Biochemist: A tyrosine stands out in a loop near the beginning of our target, a DUF2190 family protein from unclassified Caudoviricetes.

The target sequence is: MAKNLVYPRAEHISVPSPADVKSGDPVVVGTNDAGYAGVAIIDAANSYPVTLDLVGSWLIPVKEKVNAGQRVNVGTDGKLTTGAGKKWGVALEGSAAPGADAHVKPLGAF

The starting minibinder is: SRELKRKFRKIFERGAKSGKKLSAKDRREAERLARKYGEYSEDLGQNMFMNFLMFRKKGLSFEQAMDKVEDNFRWVFQ

Modelled complex:
């Protein structure tokens, strides 16, 4: 067996949180061009441990109405938007309206 | 829940001596103990241990770090 394995599947990982977050929040660690995106599965204060799901799909509000395949980003307010923000993921299906829960999936590492 | 916390305590004690990963045996046991729901990945025990280590690194005592892990992963403990 290989040494130094930390997370065998890395579906969930724990890292210092880049912000104050609540369970269910979309989270980006890194920059717009070099980082990874997931969803917090615990509450965490900035710099304290957050556990992120990197793999699943989630129901999370997006400010705008979205279509399948549409990119969504995390804005400066920590919410998902089709506008400017840190790269986060995609809508898997169309949403009902602006502000409605959308079925989304984080990109993981990018 | 109290018995479960005691079992994690012993695992984390051993893990803290060896670094950022549990031994293969302790990792399998931590995953077995954490396995109360099927919707999340099998890495939950390792994530609980990493939370523990990170709280310790922030200066929390062993007991304070264990309490934070229990709070963060409360669905695992009841």

Structural biologist: Every structure and binding effect here comes from calculation rather than experiment.

Biochemist: What does Glu42Arg do in the binder?

Structural biologist: This loop glutamate has no assignable partners, because the starting design has no reliable placement on the target. Computed binding stays about level. The variant is equally hard to place, so the start remains the incumbent.

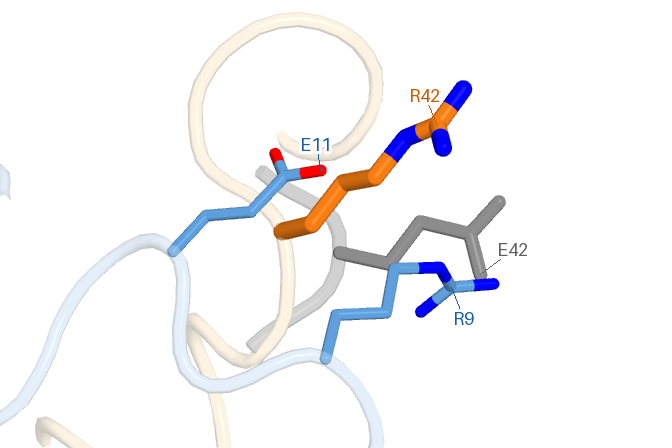
Glu42Arg is shown near target Arg9 and Glu11, with the old side chain gray, the new one orange and target residues blue. The close-ups each come from a single predicted structure, whose polar contacts are dashed; the discussion ignores those that don't recur across predictions.

Biochemist: And Gln46Tyr, in helix 3?

Structural biologist: The glutamine's contacts are likewise uncertain. Computed binding goes up, making this the incumbent. The binder now settles into place with its Tyr46 against target Tyr7, suggesting that the paired rings provide an anchor.

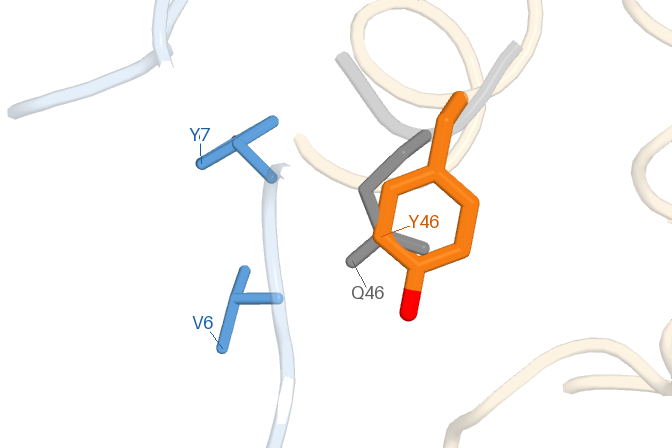
Gln46Tyr is shown with target Val6 and Tyr7.

Biochemist: What about Tyr46Asp?

Structural biologist: It replaces the ring lying on target Tyr7 with a short acid. The variant scores below the incumbent and loses its defined placement, probably because aspartate offers little surface for packing.

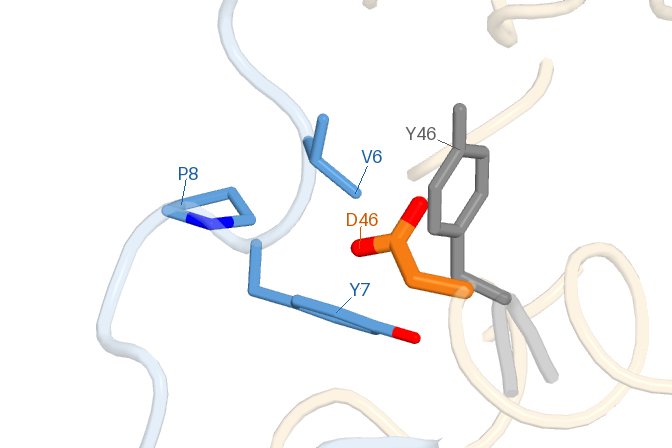
Tyr46Asp appears beside target Val6, Tyr7 and Pro8.

Biochemist: And Tyr46Met?

Structural biologist: Here target Tyr7's partner becomes a flexible hydrophobic chain. That is predicted to weaken binding, and no clear arrangement emerges. Hydrophobicity alone seems insufficient.

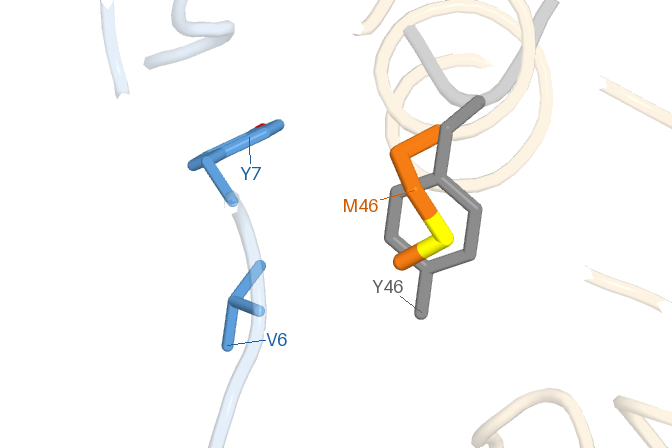
Tyr46Met is drawn with target Val6 and Tyr7.

Biochemist: How does Arg27Leu/Phe55Lys/Phe73Met fare?

Structural biologist: Binder Arg27, in helix 2, hydrogen-bonds to target Val6's backbone. Phe55, in helix 3, rests on target Tyr48 and Pro49, and loop residue Phe73 meets target Ile42. Computed binding goes down sharply, leaving no dependable pose. Lost aromatic packing may contribute, but the edits' effects cannot be separated.

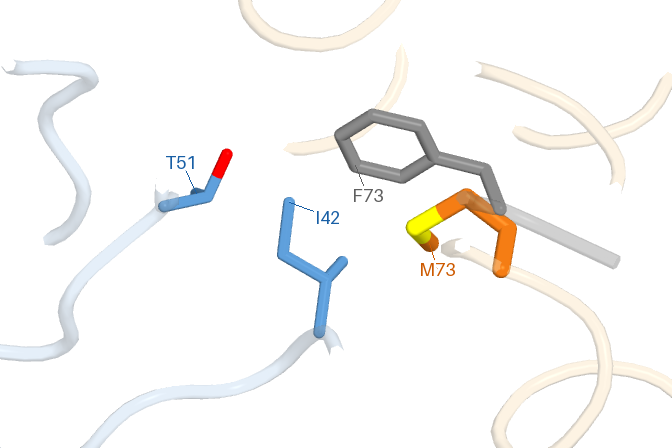
Phe73Met is overlaid on the earlier design's pose, with target Ile42 and Thr51.

Biochemist: What about Trp75Leu?

Structural biologist: This loop tryptophan also covers target Ile42. The edit is expected to reduce affinity. Placement becomes uncertain, perhaps because leucine cannot replace the broad indole face.

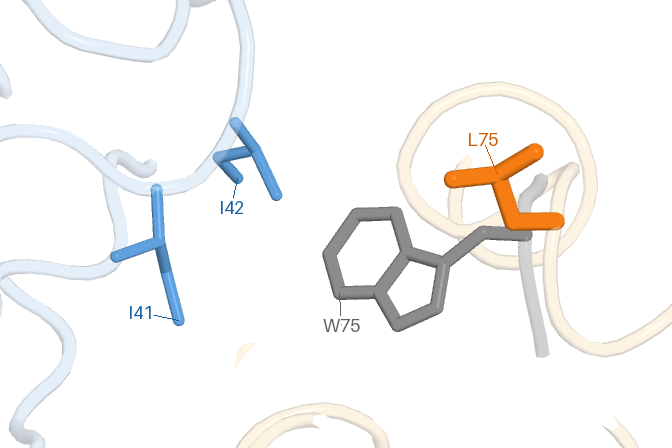
Trp75Leu appears with target Ile41 and Ile42.

Biochemist: And Tyr46Phe?

Structural biologist: This removes the hydroxyl from the ring against target Tyr7. The variant scores about the same, so tyrosine stays. Phenylalanine contacts target Val6 and Tyr7, supporting the idea that the ring is what matters.

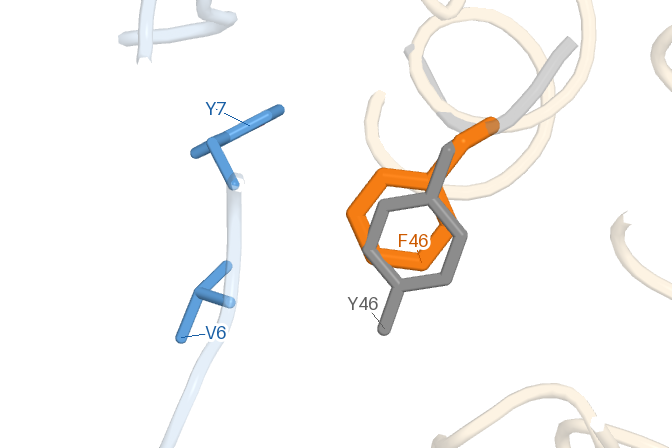
Tyr46Phe is shown beside target Val6 and Tyr7.

Biochemist: What happens with Glu42Asp/Met54Gln/Arg74Pro?

Structural biologist: Binder Glu42 forms a salt bridge with target Arg9, lies against the target's like-charged Glu11, and hydrogen-bonds through its backbone to target His12. Met54, in helix 3, nestles among target Ser14, Val15, Pro16 and Pro49, while loop residue Arg74 has no consistent partner. The variant is less likely to bind, by the model, and cannot be placed reliably. A polar amide may suit Met54's patch poorly, though any of these edits could be responsible.

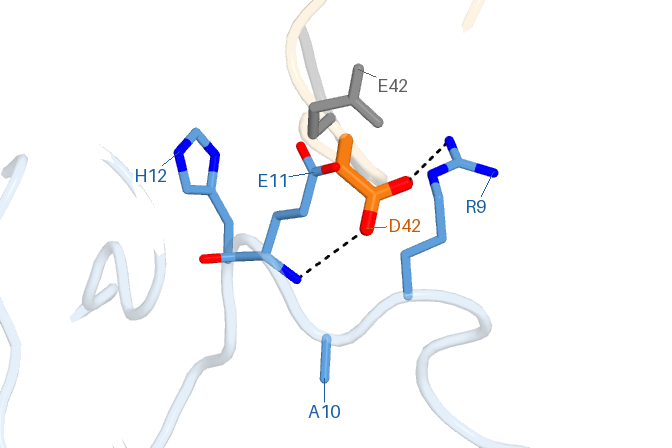
Glu42Asp is drawn with target Arg9, Ala10, Glu11 and His12.

Biochemist: And Asn72Tyr, in helix 4?

Structural biologist: The asparagine sits against target Ile42. Computed binding goes down, and the pose becomes unclear. A rigid ring may be too bulky here.

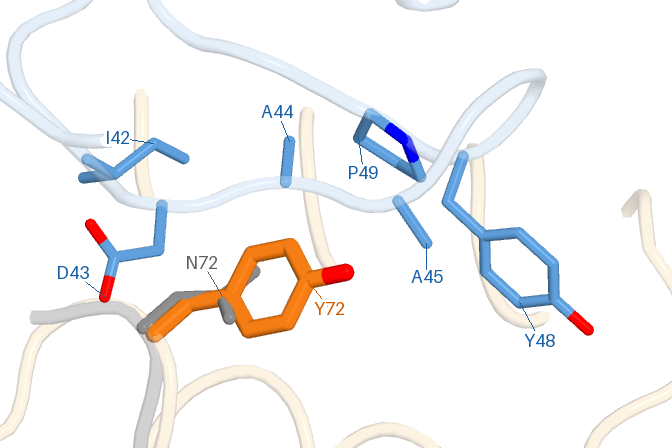
Asn72Tyr appears among target Ile42, Asp43, Ala44, Ala45, Tyr48 and Pro49.

Biochemist: What about Asn47Asp, in helix 3?

Structural biologist: The asparagine hydrogen-bonds to target Tyr7 and Ser14 and the backbone of His12 and Ser14, while touching target His12, Ile13 and Thr51. The edit is predicted to weaken binding. No trustworthy pose remains, plausibly because burying a charge here is costly.

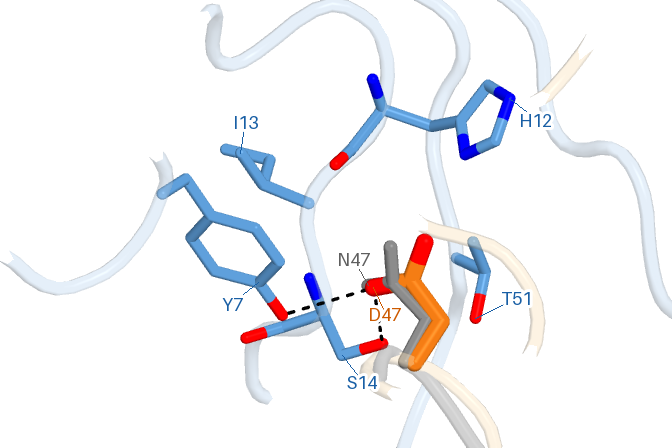
Asn47Asp is shown with target Tyr7, His12, Ile13, Ser14 and Thr51.

Biochemist: And Asn72Gln?

Structural biologist: This lengthens the amide side chain touching target Ile42. It is expected to enhance affinity and is carried forward. Gln72 keeps that contact and hydrogen-bonds to the target backbone at Asp43 and Pro49, presumably through its extra reach. Meanwhile, binder Glu42 lets go of target Glu11 and His12, and binder Asn47 of target Ile13.

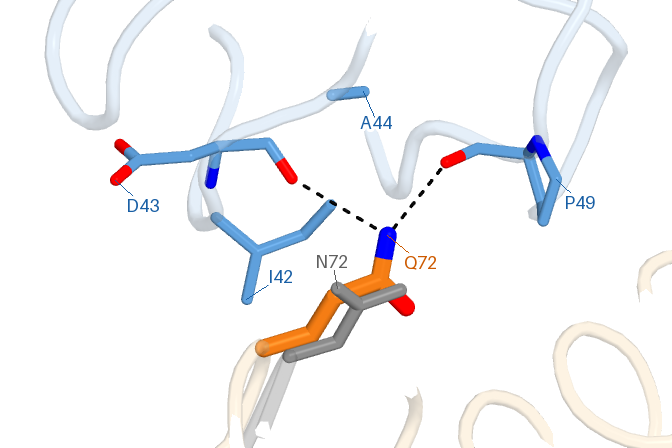
Asn72Gln is drawn beside target Ile42, Asp43, Ala44 and Pro49.

Biochemist: How about Phe73Ile?

Structural biologist: The phenylalanine leans on target Ile42. This variant scores below the incumbent. Isoleucine only grazes that residue, and binder Trp75 loses it too, so the ring may organize the loop. New contacts from binder Tyr40 to target His12 and binder Val76 to target Ile42 apparently cannot compensate.

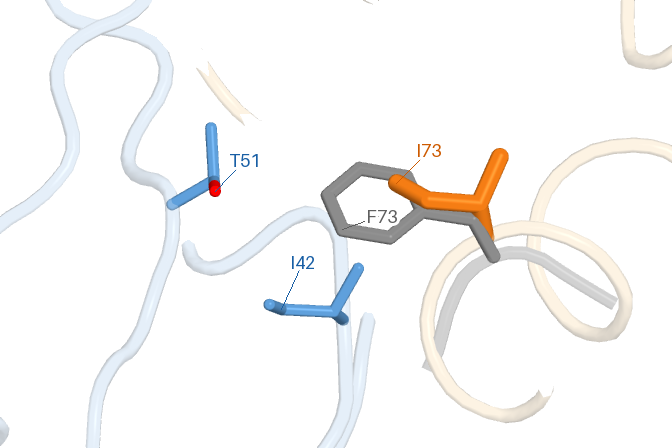
Phe73Ile appears with target Ile42 and Thr51.

Biochemist: And Leu44Ile, in helix 3?

Structural biologist: The leucine just brushes target Ile41. Computed binding is essentially unchanged, and the incumbent stays. Isoleucine skims target His12 and Ile41, suggesting a peripheral position. Binder Met50 gains contact with target Tyr7 as binder Asp43 loses it, and binder Arg27's bond to target Val6 disappears.

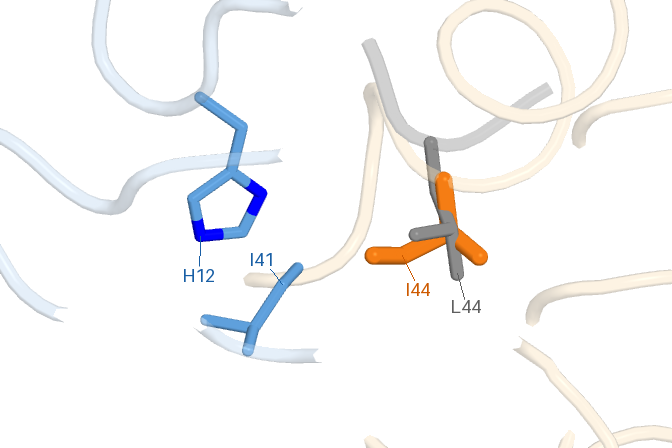
Leu44Ile is shown near target His12 and Ile41.

Biochemist: What does Tyr37Asn/Leu44Ile/Asn47Ile do?

Structural biologist: Binder Tyr37, in a loop, has no regular target contact, and Leu44 grazes target Ile41. Asn47 now hydrogen-bonds to target Ser14 and the His12 backbone, and touches target His12 and Thr51. Computed binding goes up greatly, and all three edits enter the incumbent.

Binder Ile47 fits against target Tyr7, His12 and Thr51, while Asn37 stays unengaged and Ile44 marginal. Binder Asp43 gains packing and a hydrogen bond with target His12, and Tyr46 bonds to target Val6's backbone. Binder Arg27, Ser41 and Glu42 lose their polar links to target Val6, His12 and Arg9, respectively. Hydrophobic packing by Ile47 is a plausible explanation, since Leu44Ile alone changes little, but Tyr37Asn or the combination could matter.

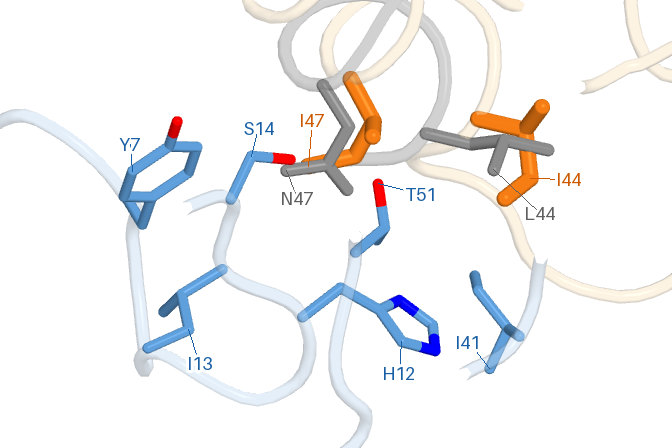
Asn47Ile and Leu44Ile appear with target Tyr7, His12, Ile13, Ser14, Ile41 and Thr51.

Biochemist: And Arg35Leu, in helix 2?

Structural biologist: The arginine makes no lasting contact with the target. The edit is expected to reduce affinity. Leucine makes none either, so the contacts leave this unexplained.

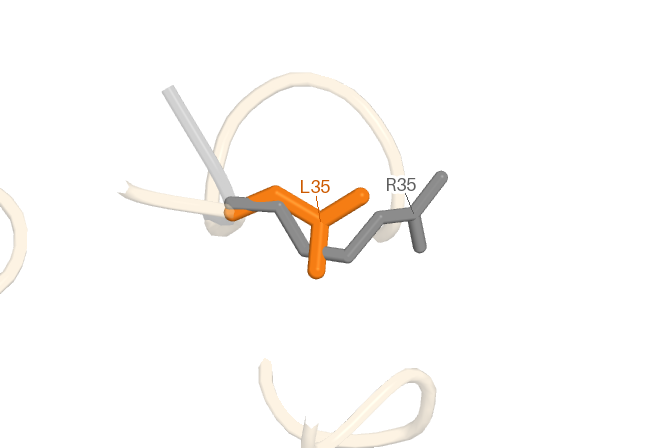
Arg35Leu is shown with no target residue close enough to draw.

Biochemist: What about Asp43Ser, in the binder's helix 3?

Structural biologist: The aspartate touches and hydrogen-bonds to target His12. Computed binding goes down steeply. Serine finds no stable partner, probably being too short, although binder Glu42 regains its salt bridge with target Arg9.

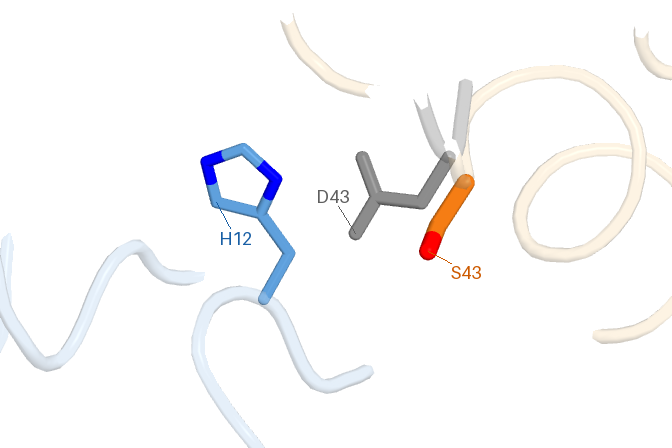
Asp43Ser is drawn beside target His12.

Biochemist: And Gln72Ile?

Structural biologist: The glutamine contacts target Ile42 and bonds to the target backbone at Asp43 and Pro49. The variant scores far below the incumbent. Isoleucine retains the packing but cannot make those bonds, which suggests they matter. Binder Asn51 also leaves target Pro49, and binder Arg74 loses a salt bridge with target Asp43.

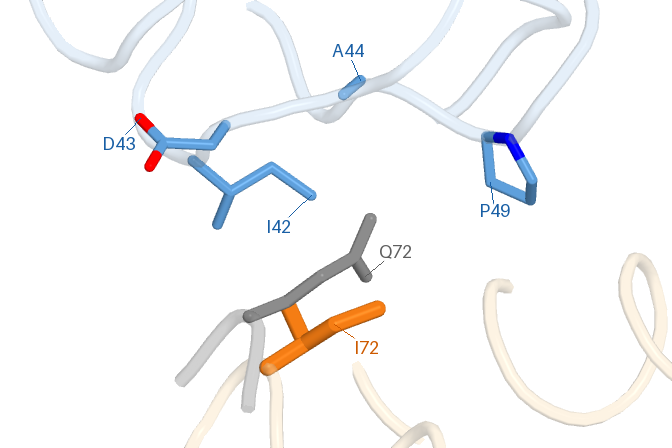
Gln72Ile appears with target Ile42, Asp43, Ala44 and Pro49.

Biochemist: How does Met54Phe fare?

Structural biologist: The methionine spans target Ser14, Val15, Pro16 and Pro49. The edit is predicted to weaken binding greatly. Phenylalanine lies on target Tyr48 and Pro49 instead, and binder Asp43 and Tyr46 lose their bonds to target His12 and Val6. Binder Arg27, Tyr40 and Glu42 pick up target Val6, Trp58 and Arg9, respectively, so the rigid ring may be shifting the whole interface.

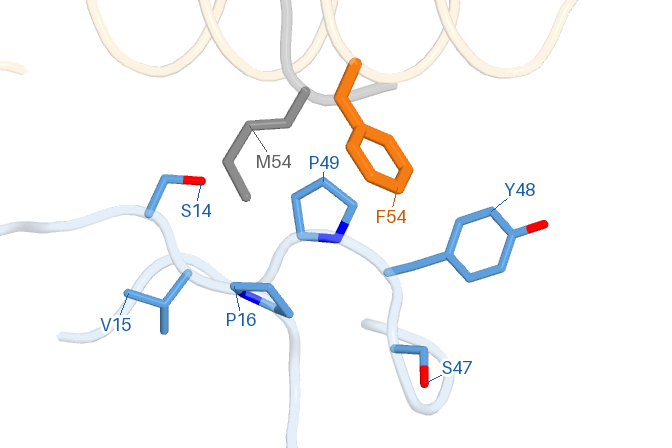
Met54Phe is shown among target Ser14, Val15, Pro16, Ser47, Tyr48 and Pro49.

Biochemist: And Met50Val, in helix 3?

Structural biologist: This methionine rests on target Tyr7. Computed binding hardly moves, so the incumbent stays. Valine keeps that contact, though binder Tyr46 loses its bond to target Val6. A smaller hydrophobic group seems adequate.

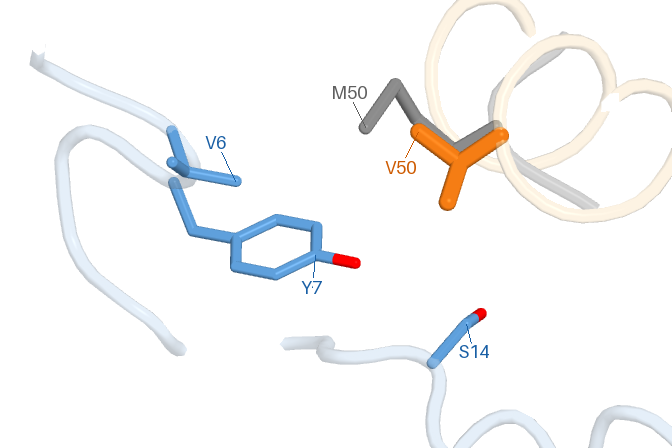
Met50Val is drawn with target Val6, Tyr7 and Ser14.

Biochemist: Which design comes out best overall?

Structural biologist: The one carrying Tyr37Asn/Leu44Ile/Gln46Tyr/Asn47Ile/Asn72Gln, which scores far above the start and has a confidently predicted interface.

Its sequence is: SRELKRKFRKIFERGAKSGKKLSAKDRREAERLARKNGEYSEDIGYIMFMNFLMFRKKGLSFEQAMDKVEDQFRWVFQ

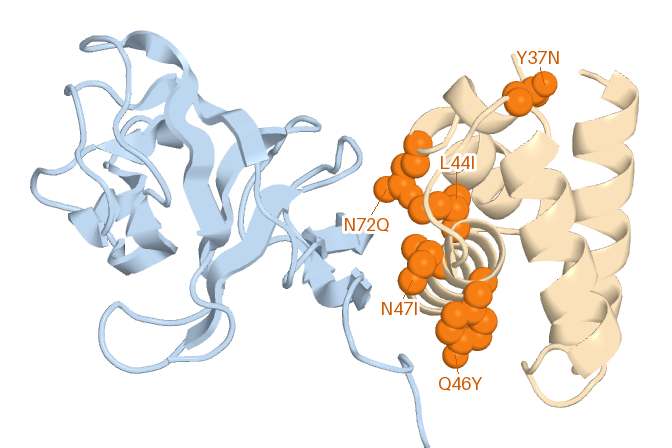
The final complex shows the target in pale blue and the binder in pale orange, with side chains that differ from the start as orange spheres.

Biochemist: So what does this target want from a binder?

Structural biologist: Along helix 3, the predictions favor surrounding target Tyr7 with an aromatic ring at binder position 46, isoleucine at 47 (seen only alongside other edits), and methionine or valine at 50. They favor aspartate at 43 for target His12 and flexible methionine at 54 for the patch around target Val15. In the modelled interface, binder Asn51 also hydrogen-bonds to target Ser14 and Thr51, while binder Phe55 and Lys58 cover target Tyr48.

Around target Ile42, they favor binder Gln72, whose amide reaches the target backbone, and the rings of binder Phe73 and Trp75, with Arg74 pairing with target Asp43. They argue against nonaromatic replacements at binder positions 46, 73 and 75, an acid at 47, serine at 43, phenylalanine at 54, tyrosine or isoleucine at 72 and, for unclear reasons, leucine at 35.